Editing a minibinder against a helix-hairpin-helix domain-containing protein

The target was a helix-hairpin-helix domain-containing protein from Pseudomonadota, possibly a single domain of it.

Target sequence: TELRTRAKDALLTMEIAREEKVEEVSQDLRELEGVTPELLAKLADGGIHTRDDLADLAVDELVELSGLDEAAARALIIKAREHWFK

Starting binder sequence: SELREMALGLRYLRRIVRDARRRGERDLRAALRLRRFFRRLAREEYGPAFILIMEASDGDVDSLTEEDERIGRRIVERIRERMERERAAAAQ

Modelled complex:
Amino acid sequence: TELRTRAKDALLTMEIAREEKVEEVSQDLRELEGVTPELLAKLADGGIHTRDDLADLAVDELVELSGLDEAAARALIIKAREHWFK
Amino acid sequence: SELREMALGLRYLRRIVRDARRRGERDLRAALRLRRFFRRLAREEYGPAFILIMEASDGDVDSLTEEDERIGRRIVERIRERMERERAAAAQ
Repeated sequence: TELRTRAKDALLTMEIAREEKVEEVSQDLRELEGVTPELLAKLADGGIHTRDDLADLAVDELVELSGLDEAAARALIIKAREHWFK
Repeated sequence: SELREMALGLRYLRRIVRDARRRGERDLRAALRLRRFFRRLAREEYGPAFILIMEASDGDVDSLTEEDERIGRRIVERIRERMERERAAAAQ
């Protein structure tokens, strides 16, 4: 009983932490063209919470976090970086 | 120069990330956190053009000389220590 309770508490803590990561995602990242809810969850799980966080990734890092192919990952990063130049 | 050493640190970090990927998700997440911190500092200090120049030169990342690798490792360790100090200060 005590072991089951501690295991449930650990699982609940992990679930709350995951949900808090997704809720921390900034509006600028949510609004970026091509960012689906599924992708957003993967980004948040990897600690990518803002458009600048995404813009700062290298292509291979985004591929690893998201499972996007290289071309799609590159295109998304380019979009994320557009505010760097005006 | 300081800019060259920062560049070597970023190149060395790519190797660290690749090695961490082979070792497991926990190590990979830690390596990626460090790389993002380092790149953010570099962008803030030297501007986004520096990041773009580094990415354009990525084709030879695995060809670091022993001397350049030693420099890159030293800079990465310094940045890791800074990151840890900032995280510790934020927890206070």

All structures and binding outcomes here were predicted by computation, and none came from an assay.

The first design made the binder edits Arg29Lys/Arg35Tyr. In the second helix, Arg29 had sat near the target's like-charged Lys21, while Arg35 had formed salt bridges with target Asp60 and Glu61. The variant was predicted to engage the target less strongly than the running best, then the starting binder. No reliable pose emerged. Tyrosine cannot form salt bridges, but the two edits could not be judged separately.

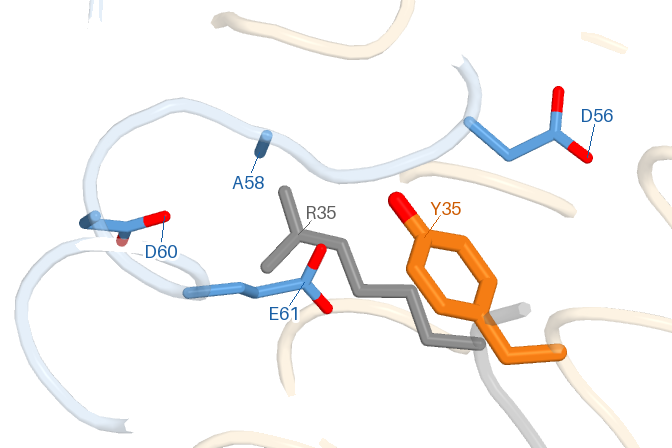
Arg35Tyr near target Asp60 and Glu61, with the old side chain gray, the new one orange and target residues blue. The close-ups each come from a single predicted structure, whose polar contacts are dashed; the text follows the consensus of the predictions, so the two can differ.

Design 2 tried Val17Ile/Leu32Ser/Arg40Ala. Leu32 had packed against target Glu61, while Val17 and Arg40 had only brushed target Glu61 and Asp56, respectively. The predicted bond with the target was weaker than in the running best. The binder's placement was uncertain, perhaps because small, polar serine offered less packing surface than leucine.

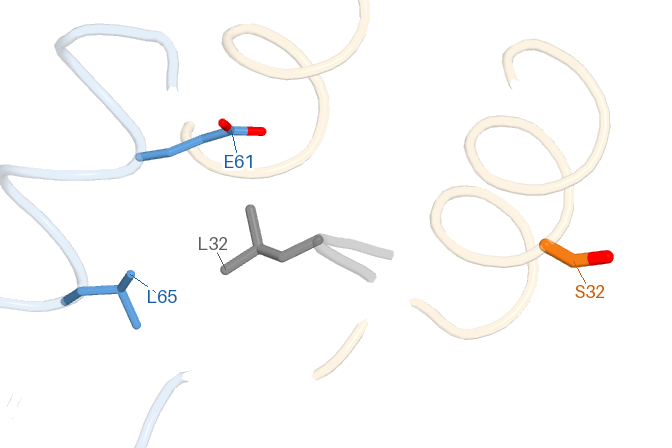
Leu32Ser overlaid on the earlier pose, with target Glu61 and Leu65.

Design 3 combined Leu32Ile/Arg87Glu. Leu32 had rested on target Glu61, and Arg87, in the fourth helix, had no lasting target contact. Predicted binding moved sharply upward, and this became the running best. Ile32 still packed on Glu61. Binder Arg36 gained packing against target Asp56, and binder Arg39 left the like-charged target Arg81 to pair with Glu61. Isoleucine's branching may have seated the helix better, though Arg87Glu could also have helped by reducing the binder's positive charge.

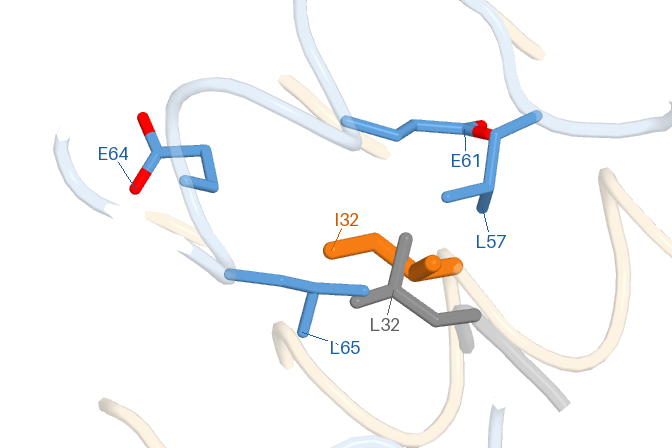
Leu32Ile among target Leu57, Glu61, Glu64 and Leu65.

Design 4 introduced Arg35Gln/Arg43Asp/Glu55Met. The old residues had all made salt bridges: Arg35 with target Asp60 and Glu61, Arg43 with target Asp56, and Glu55 with target Arg81. The variant engaged the target far less strongly in the prediction than the running best did. In a different pose, Gln35 just grazed Asp56, while Asp43 and Met55 found no steady partner. Lost charge pairing was a likely cause, with Asp43 bringing a negative charge toward an acidic surface.

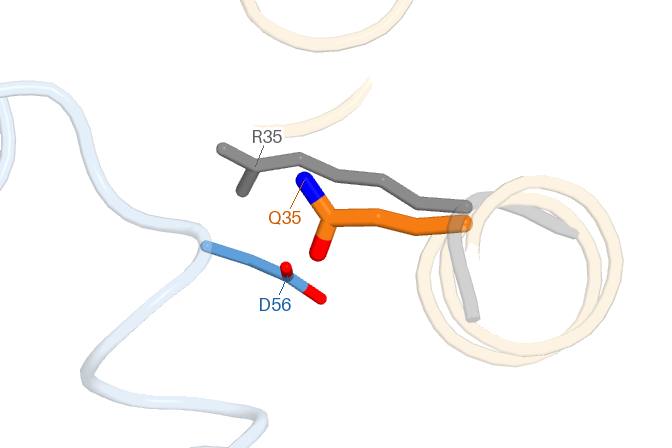
Arg35Gln near target Asp56, with the old binder overlaid on the new pose.

In design 5, the edits were Leu28Gln/Ile32Tyr/Arg36Tyr. Leu28 and Ile32 had packed on target Glu64 and Glu61, respectively. Arg36 had lain against target Ile48, Asp56 and Leu57 while pairing with Asp53. The modelled bond was much weaker than in the running best, and no pose was dependable. Arginine offers both a flexible hydrocarbon stem and a charged tip, a combination that a rigid, neutral ring probably could not replace.

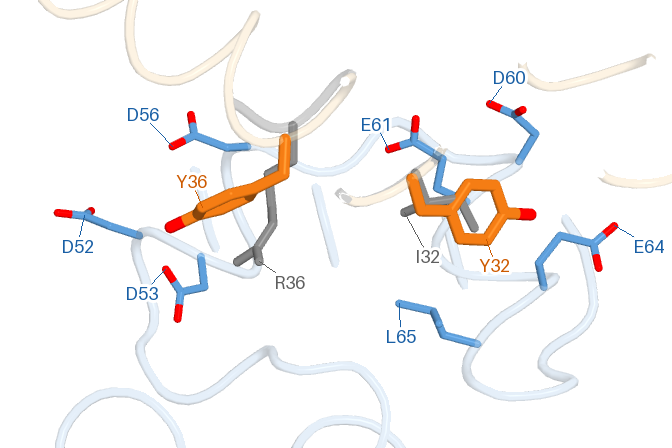
Ile32Tyr/Arg36Tyr overlaid on the earlier pose, near target Asp53, Asp56 and Glu61.

Design 6 made Arg29Ala/Arg35Asn/Arg43Met. Arg29 had lightly touched target Asp45, Gly46 and Leu65. Arg35 had paired with target Asp60 and Glu61, and Arg43 had paired with target Asp56 while packing on Trp84. Predicted binding fell steeply. The binder sat differently, with Ala29 out of contact, Asn35 hydrogen-bonded to Asp56 and Met43 still on Trp84. Retaining that packing apparently did not make up for the lost positive charges.

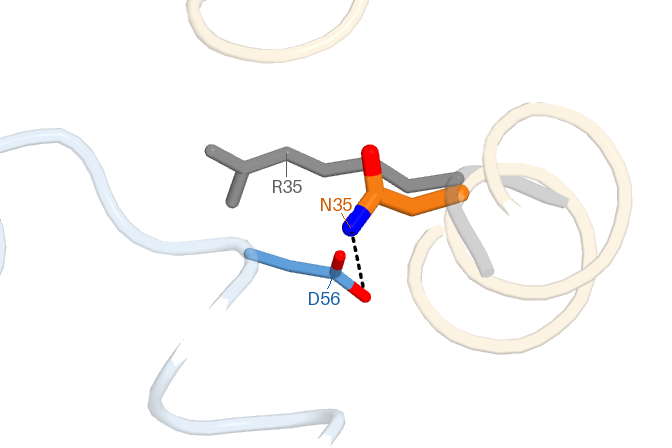
Arg35Asn beside target Asp56, with the old binder overlaid on the new pose.

Design 7 paired Ile32Val/Leu52Asp. Ile32 had packed on target Glu61, and Leu52, in the third helix, on target Trp84 and Phe85. The variant was predicted to engage the target about as strongly as the running best, which stayed in place. Val32 now packed on target Gly47, and Asp52 had no steady contact. The pose had changed, so the tie did not show that these edits suited the original arrangement.

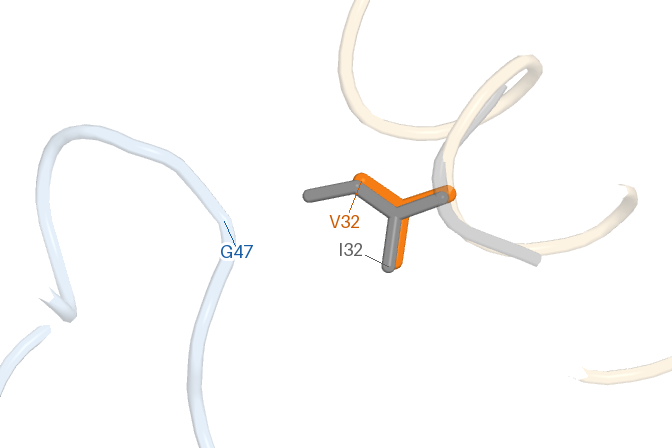
Ile32Val beside target Gly47, with the old binder overlaid on the new pose.

Design 8 carried Ile32Val/Arg43Asn/Ile51Val. Ile32 had contacted target Glu61, Arg43 and Ile51 had both packed on target Trp84, and Arg43 had also paired with target Asp56. The computed bond was far weaker than in the running best, with no trustworthy pose. Since Val32 had been tolerated in design 7, suspicion fell more on the shortened side chains facing Trp84 and the lost salt bridge.

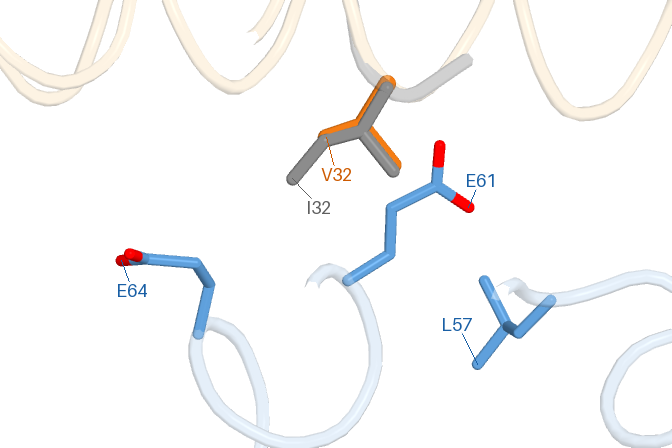
Ile32Val overlaid on the earlier pose, near target Leu57, Glu61 and Glu64.

Design 9 tested Arg35Gln/Arg39Tyr. Both arginines had paired with target Glu61, and Arg35 also with Asp60. Arg39 had additionally hydrogen-bonded to the backbone of target Asp56 and packed on Leu57 and Ala58. Predicted binding went sharply downward, and the binder found no convincing position. Removing both positive partners of Glu61 may have been too costly.

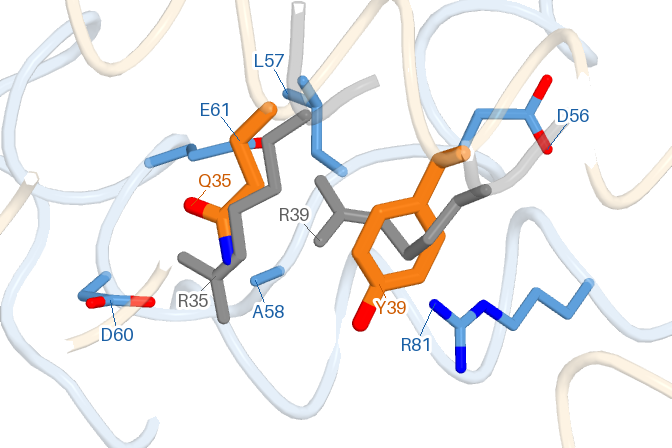
Arg35Gln/Arg39Tyr near target Asp56, Asp60 and Glu61.

Design 10 used Arg39Tyr/Arg43Lys. Arg39 had spanned the target from the Asp56 backbone to Glu61, and Arg43 had contacted target Asp56 and Trp84. The variant was expected to engage the target much less strongly than the running best. Lys43 kept the salt bridge and the packing, whereas Tyr39 only skimmed target Asp56, Ala58 and Arg81. Binder Arg14 gained a salt bridge with target Asp60, but binder Ile32, Arg35 and Arg36 lost contacts. This suggested Tyr39 as the likelier cause.

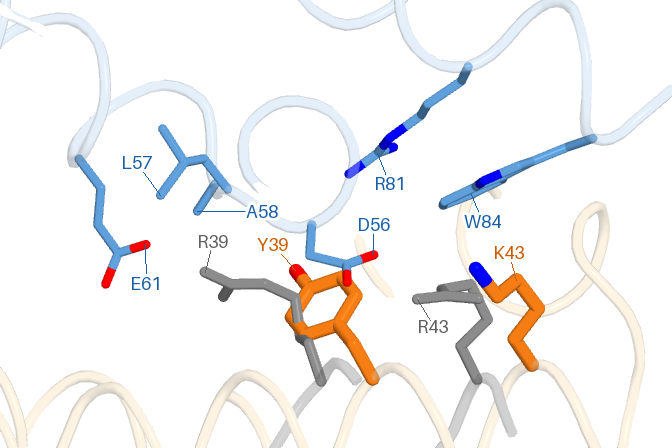
Arg39Tyr/Arg43Lys near target Asp56, Ala58 and Trp84.

Design 11 brought in Arg39His/Arg40Lys/Arg43Tyr. Arg39 and Arg43 had formed salt bridges with target Glu61 and Asp56, respectively, while Arg40 had scarcely reached Asp56. The predicted bond was far weaker than in the running best. No pose could be trusted, plausibly because mostly uncharged histidine and neutral tyrosine left those acids unpaired.

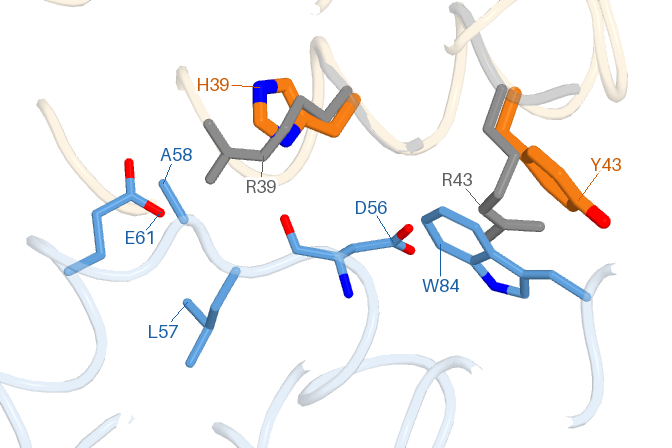
Arg39His/Arg43Tyr overlaid on the earlier pose, near target Asp56, Glu61 and Trp84.

Design 12 made Arg29Lys/Arg36Asn/Leu52Val. Arg29 had brushed the target around Asp45, Arg36 had reached across target Ile48, Asp53, Asp56 and Leu57, and Leu52 had packed on target Trp84 and Phe85. Modelled binding dropped a long way. The pose shifted, Asn36 hydrogen-bonded to the backbone of target Gly47, and Lys29 and Val52 made no lasting contact. Binder Ile32, Arg35 and Arg39 also lost contacts, so the shorter side chains may have unseated their neighbors.

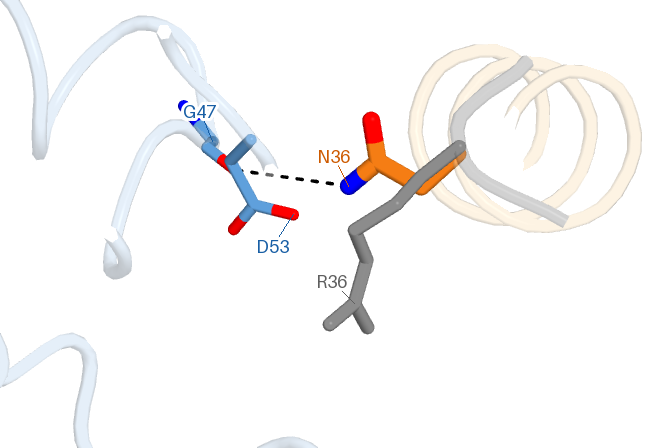
Arg36Asn near target Gly47 and Asp53, with the old binder overlaid on the new pose.

Design 13 combined Arg21Lys/Pro48Lys/Ile51Leu. Arg21, in the first helix, had paired with target Glu64. Pro48 had packed on target Trp84 and Phe85, and Ile51 on Trp84. The variant was predicted to engage the target far less strongly than the running best, and its pose was unresolved. Replacing compact proline with long, charged lysine beside the aromatic rings was the most drastic edit and a plausible cause.

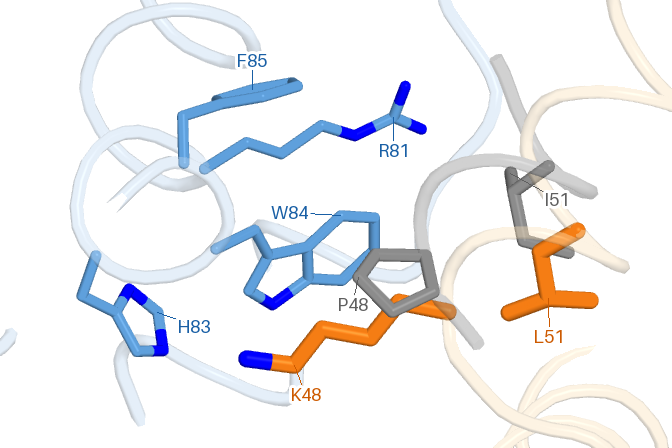
Pro48Lys/Ile51Leu near target Trp84 and Phe85.

Design 14 introduced Phe37His/Ala49Glu/Arg80Ala. Ala49 had just reached target Phe85, while Phe37 and Arg80 had no steady target contact. The predicted bond was stronger than in the running best, and the edits were carried forward. Glu49 packed on Phe85, presumably helped by its greater length, while His37 and Ala80 stayed out of contact. Binder Arg29 and Arg40 gained salt bridges with target Asp45 and Asp53, respectively. No single edit could be credited.

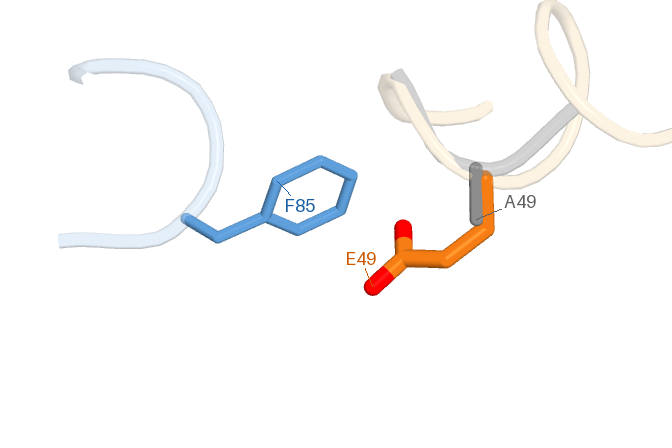
Ala49Glu beside target Phe85.

Design 15 tried Arg36Asp/Pro48Ile/Phe50Pro. Arg36 had packed on the target and paired with its Asp53, Pro48 had rested on target Trp84 and Phe85, and Phe50 had no regular partner. Predicted binding turned steeply downward, with no reliable pose. Asp36 would probably repel the target's aspartates, and Pro50 could have distorted the third helix.

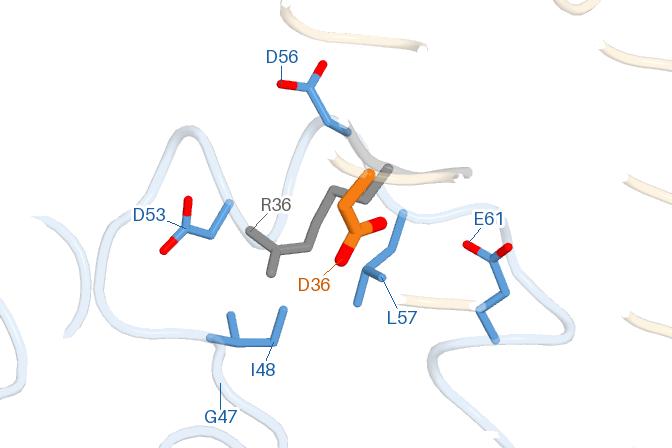
Arg36Asp overlaid on the earlier pose, near target Ile48, Asp53 and Asp56.

Design 16 carried Val17Glu/Ile32Val/Glu49Lys. Val17 had grazed target Asp60 and Glu61, Ile32 had packed on target Glu61 and Leu65, and Glu49 on target Phe85. In the model, the variant engaged the target much less strongly than the running best. Its placement was uncertain, but putting Glu17 beside the target's acids offered a likely explanation.

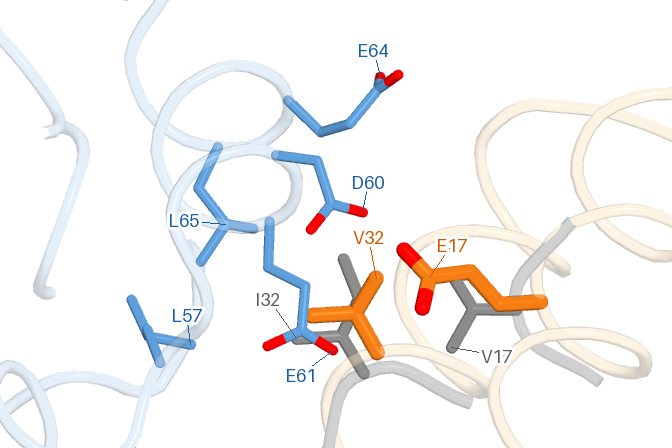
Val17Glu/Ile32Val overlaid on the earlier pose, near target Asp60, Glu61 and Leu65.

Design 17 made Arg35Gly/Ala42Val/Glu81Arg. Arg35 had formed salt bridges with target Asp60 and Glu61, while binder Ala42 and Glu81 had no steady target contact. The computed bond was stronger than in the running best, and this design took its place. Gly35 only brushed target Asp56 and Glu61, the other edited residues remained out of contact, and binder Val17 now packed on Glu61. Glycine may have made room, though the contacts did not fully explain the gain. Arg35 was apparently dispensable here, which cast doubt on blaming its loss for earlier declines.

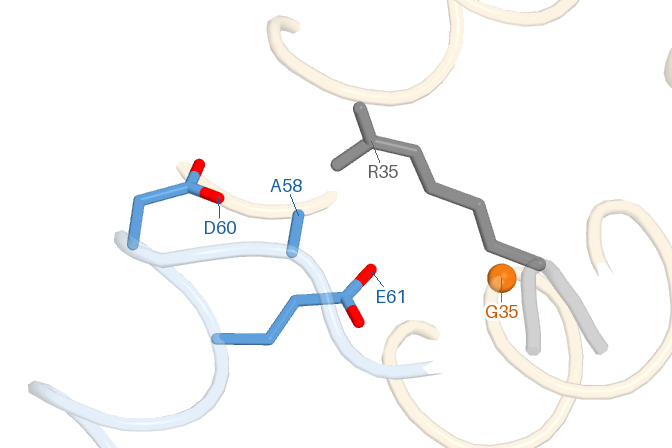
Arg35Gly near target Ala58, Asp60 and Glu61.

Design 18 tested Arg36Tyr/Arg39Tyr/Pro48Trp. Arg36 and Arg39 had paired with target Asp53 and Glu61, respectively, and both had packed on Asp56. Pro48 had lain against target Trp84 and Phe85. Predicted binding declined sharply, and no dependable pose appeared. The bulky rings probably crowded the interface as well as removing its central salt bridges.

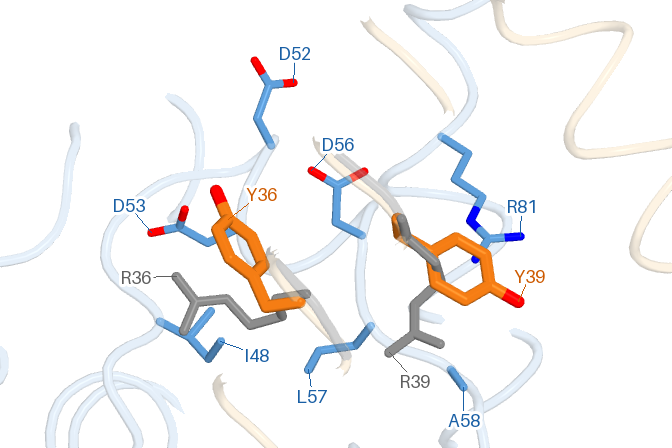
Arg36Tyr/Arg39Tyr overlaid on the earlier pose, near target Asp53, Asp56 and Leu57.

Design 19 used Arg14Leu/Val17Pro/Arg36Ser. Arg14 had lightly touched target Asp60, Val17 had packed on target Glu61, and Arg36 had covered target Ile48, Asp53, Asp56 and Leu57. The variant was predicted to engage the target far less strongly than the running best. Leu14 grazed target Ala58, Pro17 still packed on Glu61, and Ser36 hydrogen-bonded to the Asp53 backbone. Binder Glu49 and Leu52 gained packing on target Phe85 and Trp84, but binder Arg39 lost its hydrogen bond to the Asp56 backbone. Serine was probably too short to replace arginine, and proline may have strained the first helix.

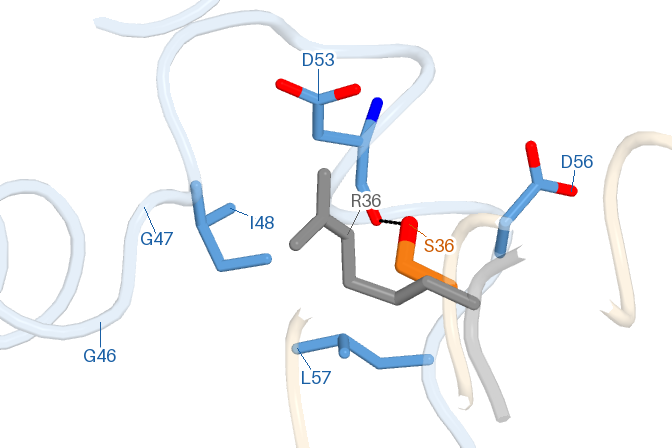
Arg36Ser near target Ile48, Asp53, Asp56 and Leu57.

The best design overall was design 17, which had a confidently modelled interface and far stronger predicted binding than the start. It carried Leu32Ile/Arg35Gly/Phe37His/Ala42Val/Ala49Glu/Arg80Ala/Glu81Arg/Arg87Glu.

Final binder sequence: SELREMALGLRYLRRIVRDARRRGERDLRAAIRLGRHFRRLVREEYGPEFILIMEASDGDVDSLTEEDERIGRRIVERIARRMEREEAAAAQ

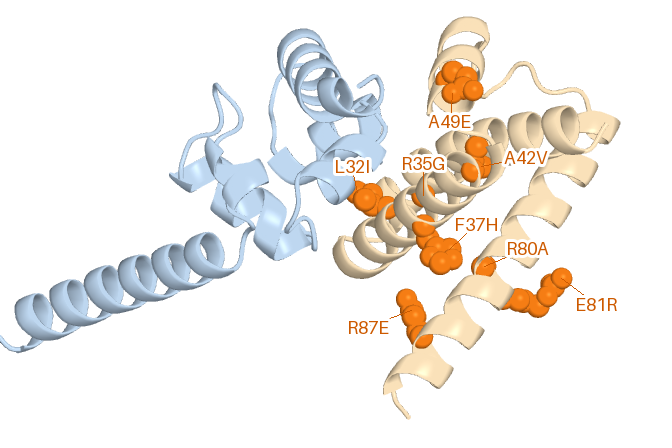
The final complex, with the target pale blue, the binder pale orange and side chains that differ from the start as orange spheres.

Against this largely acidic surface, the predictions favored long, positive side chains along the binder's second helix. Arg36 paired with target Asp53 while packing on Ile48 and Leu57, Arg39 linked target Glu61 and the Asp56 backbone, and Arg43 joined target Asp56 and Trp84. Every design that replaced one of these fared far worse, although always with other edits present. Around them, binder Arg21, Arg29 and Glu55 paired with target Glu64, Asp45 and Arg81, respectively.

The predictions also favored nonpolar packing on either side: binder Val17, Leu28 and Ile32 against target Glu61, Glu64 and Leu65, and binder Pro48, Ile51 and Leu52 against target Trp84 and Phe85. Binder position 35 could be as small as glycine. They disfavored rings or short side chains in place of the central arginines, negative charges facing the target's acids, and larger replacements for binder Pro48.